# Fitting a helical minibinder to sigma-70

A tyrosine stood at the centre of the binding site on RNA polymerase subunit sigma-70 from Bacteroidota, its ring meeting side chains from two helices of a 74-residue minibinder. Hydrophobic residues surrounded it, bordered by arginines and lysines.

Target sequence, possibly a single domain of the protein: MKNETQQKFGNLIKENQLLILKVSRIYTSTPQDCQDLFQEIVIQIWRAFPSFKGNSKITSWMYKIAIYTALMRVRKEKSALRFQDINDISENIIQVSYEPSDDENLEKLYTAISKLNLVEKAIVMLYLDGKSYDEMEEIIGINAGNLRVKMSRIKDKLKQLV

Starting binder: MSESKEFLEKMFEILMEEAEEVIKRNRGNPKYSEDVEELMSLMIRLELAMEEGDPELAKEVMKEMEELIKKLEQ

In silico complex, binder last:
């Protein structure tokens, strides 16, 4: 029999898998990296779960952890590349080997989002998930007015990519 | 003009590593839950400031992070 905390956590993950998958997909470029990041985010949420006190919406709290985890992974990958023989690295194939979605328009959207920088990815992802600019500010720490301006510019960029 | 990009990047790396360690130490402890969440938010904000090449925002966020880390280590 699972203890009460493990049962609550399992339900939380089940109910919010799409949140975790969105973050995992946007910050990775292969299905394997996406799977690895998904699992890492789940672990980080589990480790933080005993400390959640309900001072914020659970989904805002989860987004914060997920984005934090994704950004730390990107930072570590950049550092590893710097410490290796970067001179031997050619511009190689970015394998676009995401699992195909059932919707070609959704795949085109993810492809366009993949070309945005890390800040723009976070903003557009939260916007498409229905977060207000005030909720976004709580999650990523960028002023809501500034987010509104950045989102307008992101929309222009996405129109050009279509 | 007095500080180089290289100095800022070194301070960024040191502070991010220190903050991550503080988070690992405290993330399961309800007593510090609000401070840990705030530190995560500051780390996200700092990463984004560095990516956008905004050194004044980055320095401001670093000051906030240092104050919070000091608080958590008391």

All structures and binding outcomes here were computed predictions, not laboratory measurements.

That tyrosine, target Tyr68, touched Ile23 in the binder's first helix and Met40, Met43 and Ile44 in its second. The first helix also passed target Arg75, the connecting loop lay against target Ser51, and the second helix ended near target Val119. Each variant was compared with the parent sequence, meaning the best design up to that point, and only improvements were carried forward.

## The loop and the charged borders

Asn29 to Asp, in the binder's loop, left computed binding essentially unchanged. Both residues only grazed target Ser51, so the added negative charge apparently had little to act on.

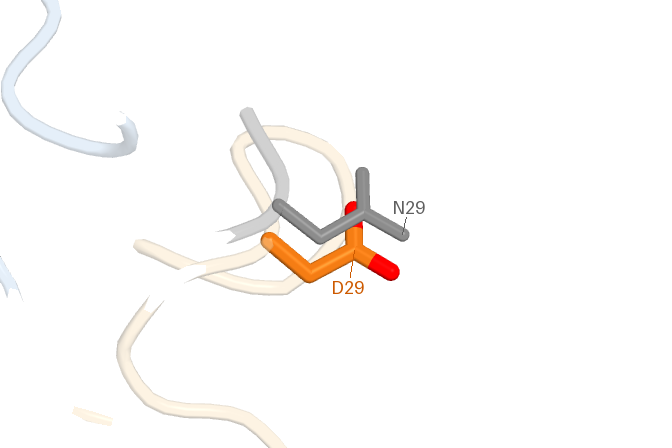
Binder Asn29 to Asp, with the old side chain gray and the new one orange; target residues, blue in other close-ups, were too distant to draw. Here and below, any dashes link polar atoms that lie close in one sampled model; some don't hold up in repeat predictions, and the text doesn't count them.

Pro30 to Val in the loop, together with Glu51 to Tyr in the second helix, gave a poorer predicted binder. Val30 kept a backbone hydrogen bond to target Lys53 but lost the proline's contact with Ser51. Tyr51 still rested against target Asn117 and Leu118, without the glutamate's hydrogen bonds to the backbone of Leu118 and Val119. Either loss could have been responsible.

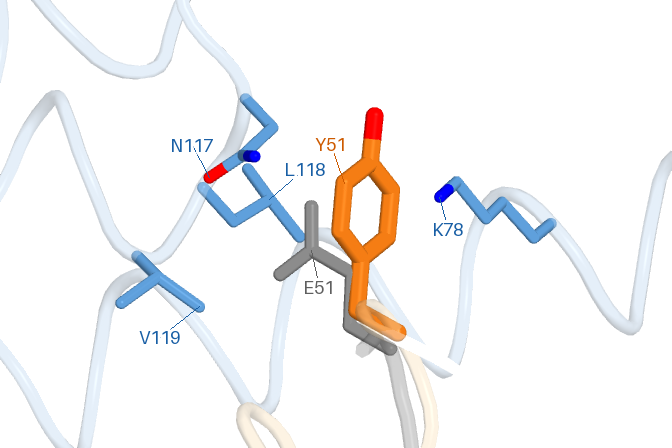
Binder Glu51 to Tyr, with target Lys78, Asn117, Leu118 and Val119.

With Leu48 to Val and Glu52 to Arg, both in the second helix, predicted affinity fell sharply. Leu48 had lain against target Val119 and Ile142, and Glu52 had formed a salt bridge with target Lys150. The variant could not be placed reliably on the target. Repulsion between the new arginine and Lys150 was a plausible cause, although the valine's share could not be separated.

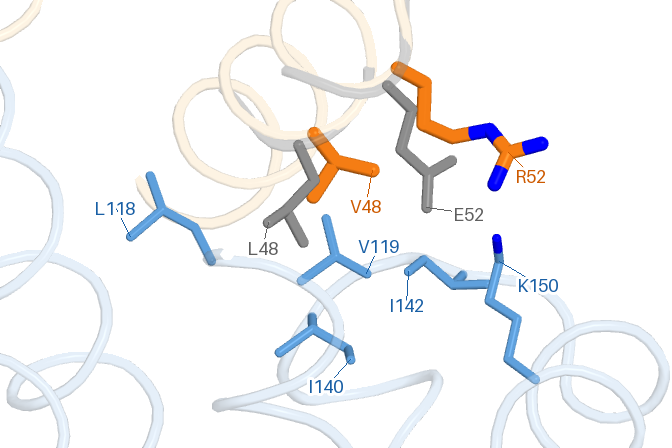
Binder Leu48 to Val and Glu52 to Arg, with target Leu118, Val119, Ile140, Ile142 and Lys150.

Glu20 to Lys, in the first helix, was predicted to weaken binding greatly. The glutamate had formed salt bridges with target Arg75 and Lys76, and no dependable binding arrangement emerged with lysine. Reversing the charge probably turned attraction to this basic patch into repulsion.

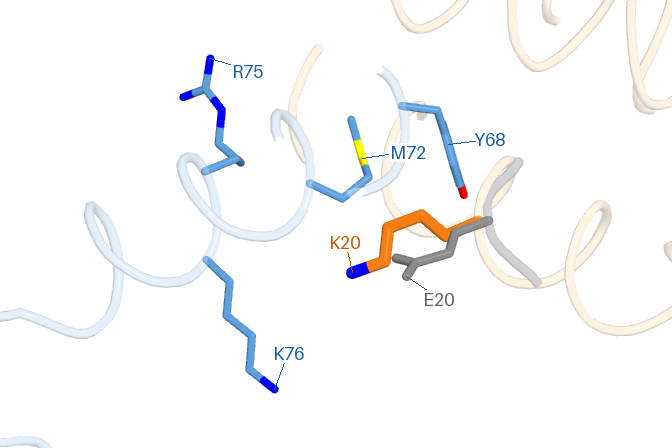
Binder Glu20 to Lys, with target Tyr68, Met72, Arg75 and Lys76.

For Glu51 to Arg, the predicted effect was negative. The arginine still touched target Leu118, but it lost the hydrogen bonds to the target backbone and brought a positive charge near target Lys78. A new hydrogen bond from binder Ser41 to the backbone of target Glu138 evidently did not compensate. A carboxylate can accept hydrogen bonds from backbone amides, which likely made glutamate the better fit.

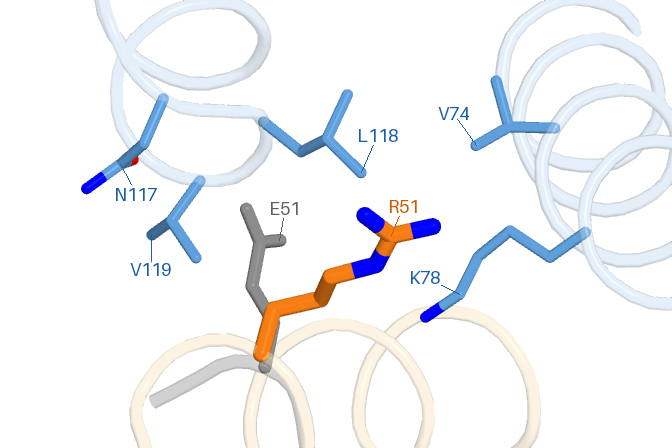
Binder Glu51 to Arg, with target Val74, Lys78, Asn117, Leu118 and Val119.

Arg27 to Lys, in the loop, sent computed binding down. Lysine kept the hydrogen bond to target Gln44 and the contact with Arg47, and also reached Ala48. However, its backbone no longer bonded to target Ser51, and farther away binder Glu51 lost its bond to the backbone of target Val119. Even this replacement, which preserved charge, may have shifted how the loop sat.

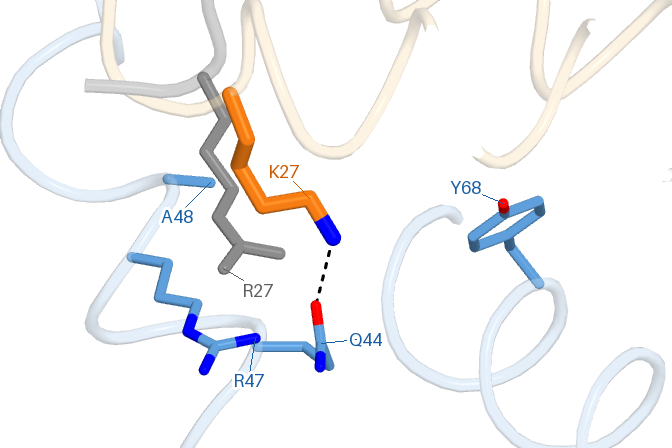
Binder Arg27 to Lys, with target Gln44, Arg47, Ala48 and Tyr68.

## The first helix and its neighbours

The variant carrying Glu20 to Ile was a poorer predicted binder. Isoleucine made a hydrophobic contact with target Met72 in place of the salt bridges to Arg75 and Lys76. Taken with the lysine variant, this suggested an order of preference at position 20: negative first, then neutral, then positive.

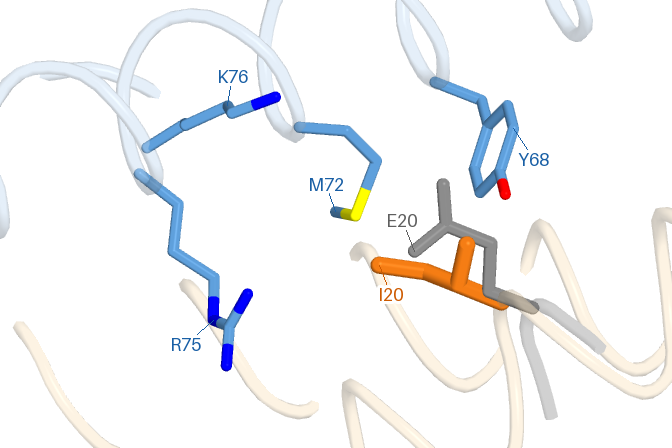
Binder Glu20 to Ile, with target Tyr68, Met72, Arg75 and Lys76.

Glu17 to Asp in the first helix and Gly28 to Ser in the loop were together predicted to strengthen binding, and both entered the parent sequence. Glu17 had lacked a consistent partner, whereas the shorter aspartate formed a salt bridge with target Arg75. Gly28 had only brushed the target, whereas serine offered a hydroxyl that bonded to the backbone of target Arg47. Either or both could have supplied the gain.

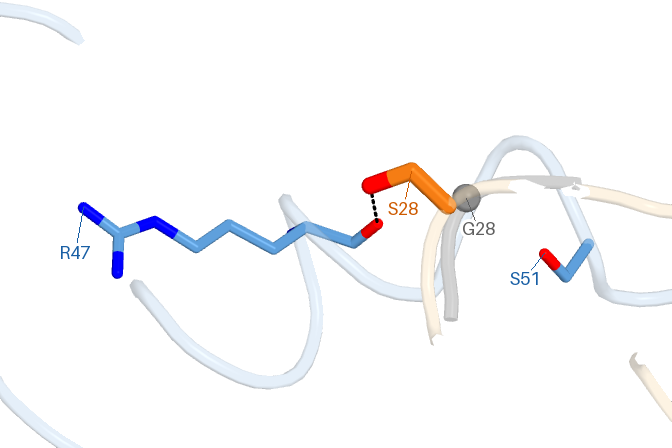
Binder Gly28 to Ser, with target Arg47 and Ser51.

After Glu13 to Tyr, one helical turn from Asp17, predicted affinity fell. In the parent sequence, Glu13 both lay along target Arg75 and paired with its charge. Tyrosine preserved only the packing, suggesting that covering this arginine was no substitute for a salt bridge.

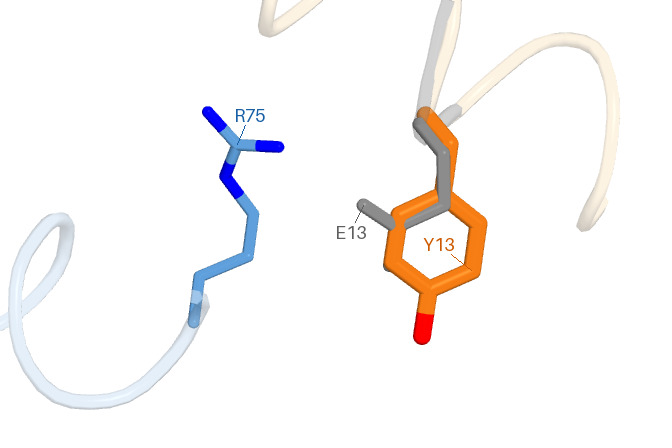
Binder Glu13 to Tyr, with target Arg75.

Combining Asp17 to Tyr with Glu47 to Ala, in the second helix, had a negative predicted effect. Tyr17 gave up the salt bridge to target Arg75 and found no lasting contact, while Ala47 scarcely reached target Leu71, against which the glutamate had rested. Nearby, binder Leu48 exchanged target Ile142 for Leu71. Binder Glu51 gained a salt bridge to target Lys78 but lost its contact with Asn117 and its bond to the Leu118 backbone. Neither replacement could be singled out.

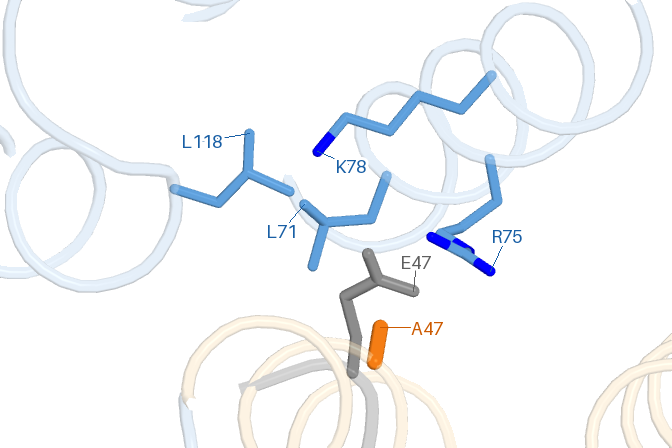
Binder Glu47 to Ala, with target Leu71, Arg75, Lys78 and Leu118.

Glu13 to Leu, paired with Met43 to Arg in the second helix, produced a far poorer predicted binder, whose position on the target was uncertain. Leucine could not maintain the salt bridge to target Arg75, and arginine put a charge where methionine had nestled against target Tyr68 and Met72. Burying a charge without a partner is usually costly, so both replacements may have contributed.

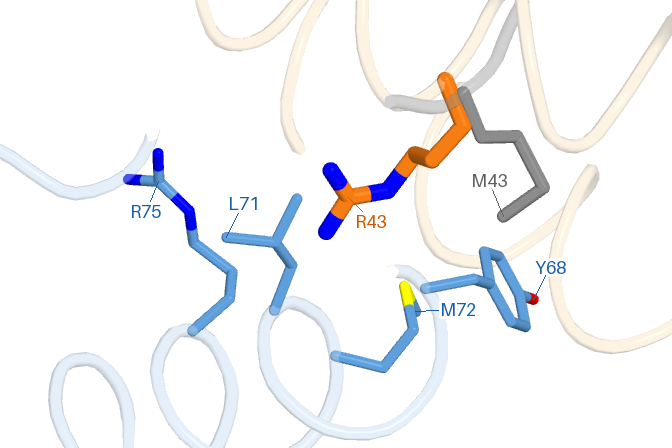
Binder Met43 to Arg, with target Tyr68, Leu71, Met72 and Arg75.

When Phe12 to Tyr in the first helix accompanied Glu52 to Trp in the second, computed binding went down. Tyr12 leaned on target Arg75 as phenylalanine had. Trp52 touched target Val119 and Lys150 but could not form the salt bridge to that lysine. Next to it, binder Glu51 traded its hydrogen bonds to the target backbone for a salt bridge with Lys78. The contacts pointed toward position 52, though the variant did not isolate it.

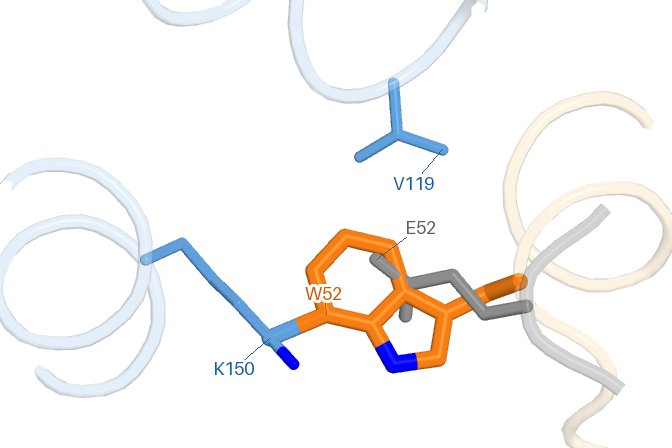
Binder Glu52 to Trp, with target Val119 and Lys150.

## The helical face and its outskirts

Glu47 to Thr raised predicted affinity and was carried forward. Both side chains sat against target Leu71, and binder Glu51 lost its hydrogen bond to the backbone of target Val119, so the contacts did not explain the gain. Possibly a small, uncharged residue with a methyl group suited the leucine better than a carboxylate did.

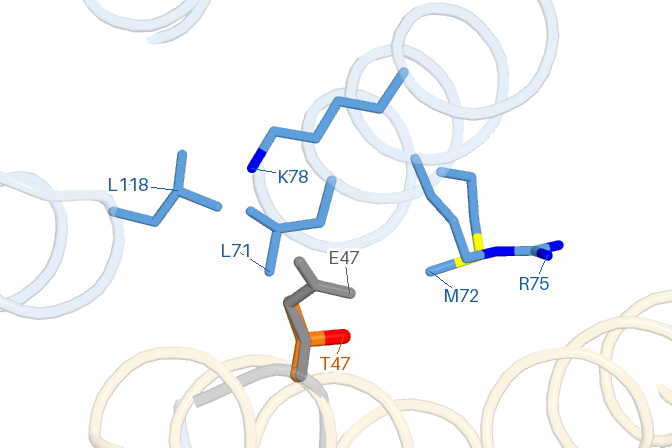
Binder Glu47 to Thr, with target Leu71, Met72, Arg75, Lys78 and Leu118.

Glu9 to Arg, early in the first helix, made no appreciable difference to computed binding and was not retained. Neither residue held a persistent contact with the target, which probably explained why a charge reversal was tolerated here.

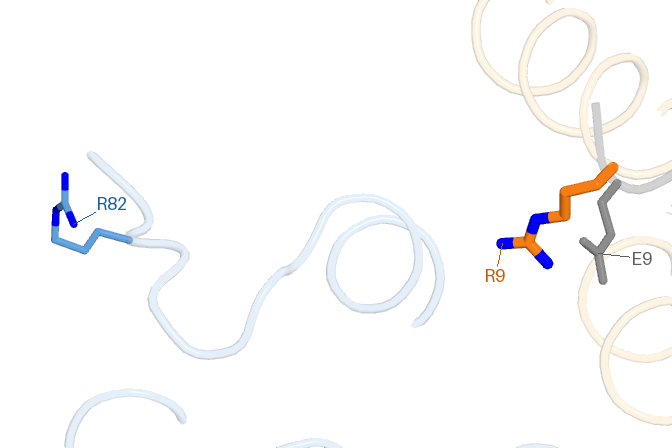
Binder Glu9 to Arg, with target Arg82.

Leu48 to Ala yielded a better predicted binder, which became the parent sequence. Leucine had touched target Leu118, Val119, Ile140 and Ile142, while alanine reached only Val119. Other binder residues gained, however: Thr47 met target Val119, Glu20 met target Met72, and Glu51 recovered its bond to the Val119 backbone. The smaller side chain may have allowed the binder as a whole to settle more closely.

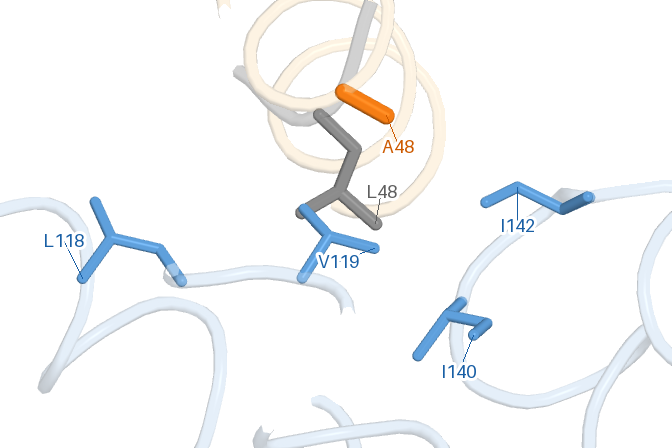
Binder Leu48 to Ala, with target Leu118, Val119, Ile140 and Ile142.

Thr47 to Asn was predicted to weaken binding. Asparagine stayed against target Leu71 but lost the contact with Val119. Its polar amide was presumably a poorer match for these hydrophobic side chains than threonine's branched shape and methyl group.

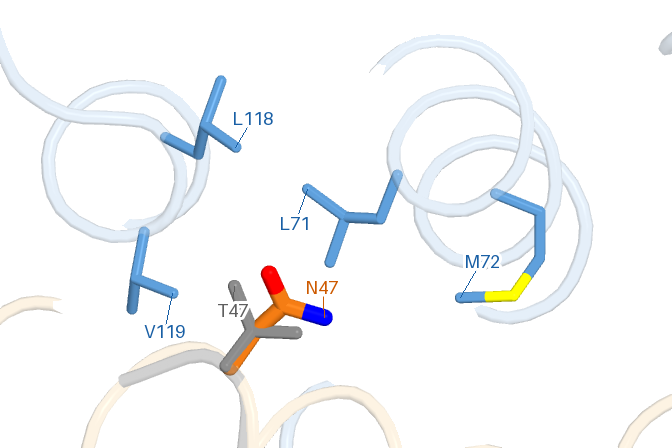
Binder Thr47 to Asn, with target Leu71, Met72, Leu118 and Val119.

## The loop and the flank of the second helix

For Arg27 to Ile in the loop with Arg45 to Gln in the second helix, the predicted effect was positive, and both were kept. Ile27 lost the hydrogen bond to target Gln44 but lay against Arg47 and Ala48 without placing a like charge beside the arginine. Unlike the earlier lysine, it retained the backbone bond to target Ser51.

Gln45 touched target Gly141 and bonded to its backbone, contacts that Arg45 had made in the starting design but had largely lost in the parent sequence. Reduced repulsion and this restored bond were both plausible contributors.

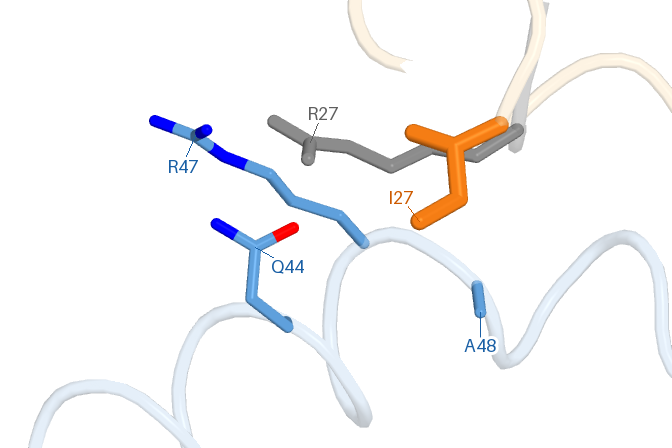
Binder Arg27 to Ile, with target Gln44, Arg47 and Ala48.

Asn29 to Asp, now in the altered loop, again left predicted affinity about level and was not adopted. Both residues bonded to target Ser51 through their backbone, which may explain why the side chain mattered little. Binder Ser28 gained a backbone bond to the same serine without evident benefit.

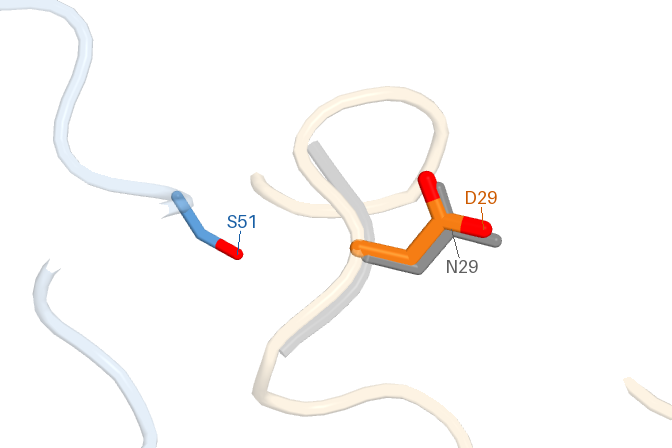
Binder Asn29 to Asp, with target Ser51.

## The whole interface

The best design carried Glu17 to Asp, Arg27 to Ile, Gly28 to Ser, Arg45 to Gln, Glu47 to Thr and Leu48 to Ala. It was a far better predicted binder than the starting design, and its interface was modelled with confidence.

Final binder: MSESKEFLEKMFEILMDEAEEVIKRNISNPKYSEDVEELMSLMIQLTAAMEEGDPELAKEVMKEMEELIKKLEQ

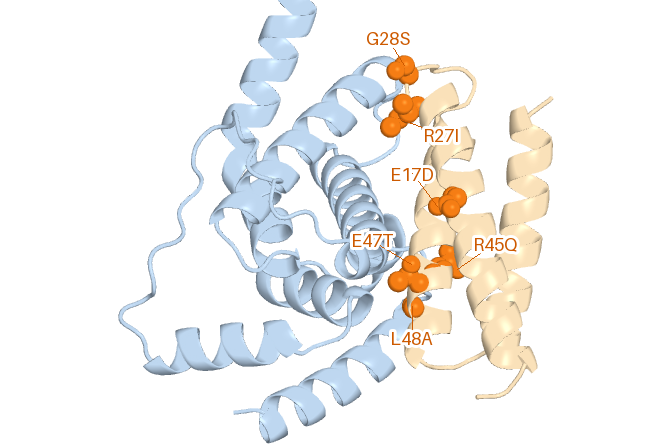
The final complex, with the target pale blue, the binder pale orange and side chains that differ from the start shown as orange spheres.

The predictions favored a hydrophobic centre flanked by acidic residues. Binder Met16, Ile23, Met40, Met43 and Ile44 covered the surface around target Tyr68, Leu71 and Met72, although only Met43 among them was varied, and never alone. Binder Glu13, Asp17 and Glu20 paired with target Arg75, and Glu20 also with Lys76. In the second helix, Glu51 bonded to the backbone of target Leu118 and Val119, Glu52 paired with target Lys150, and the untested Glu37 with target Lys64.

Near target Leu71 and Val119, the predictions preferred compact side chains: threonine at binder position 47 and alanine at 48. They also favored a nonpolar residue at 27 and uncharged hydrogen-bonding residues at 28 and 45, though these, like Asp17, were supported only by paired replacements.

The changes to avoid, as predicted, were loss of the carboxylates at binder positions 13, 20 and 51, lysine at 27 and asparagine at 47. Above all, every variant with a steep fall in computed binding had introduced a positive charge, either facing a basic target residue or within the hydrophobic centre.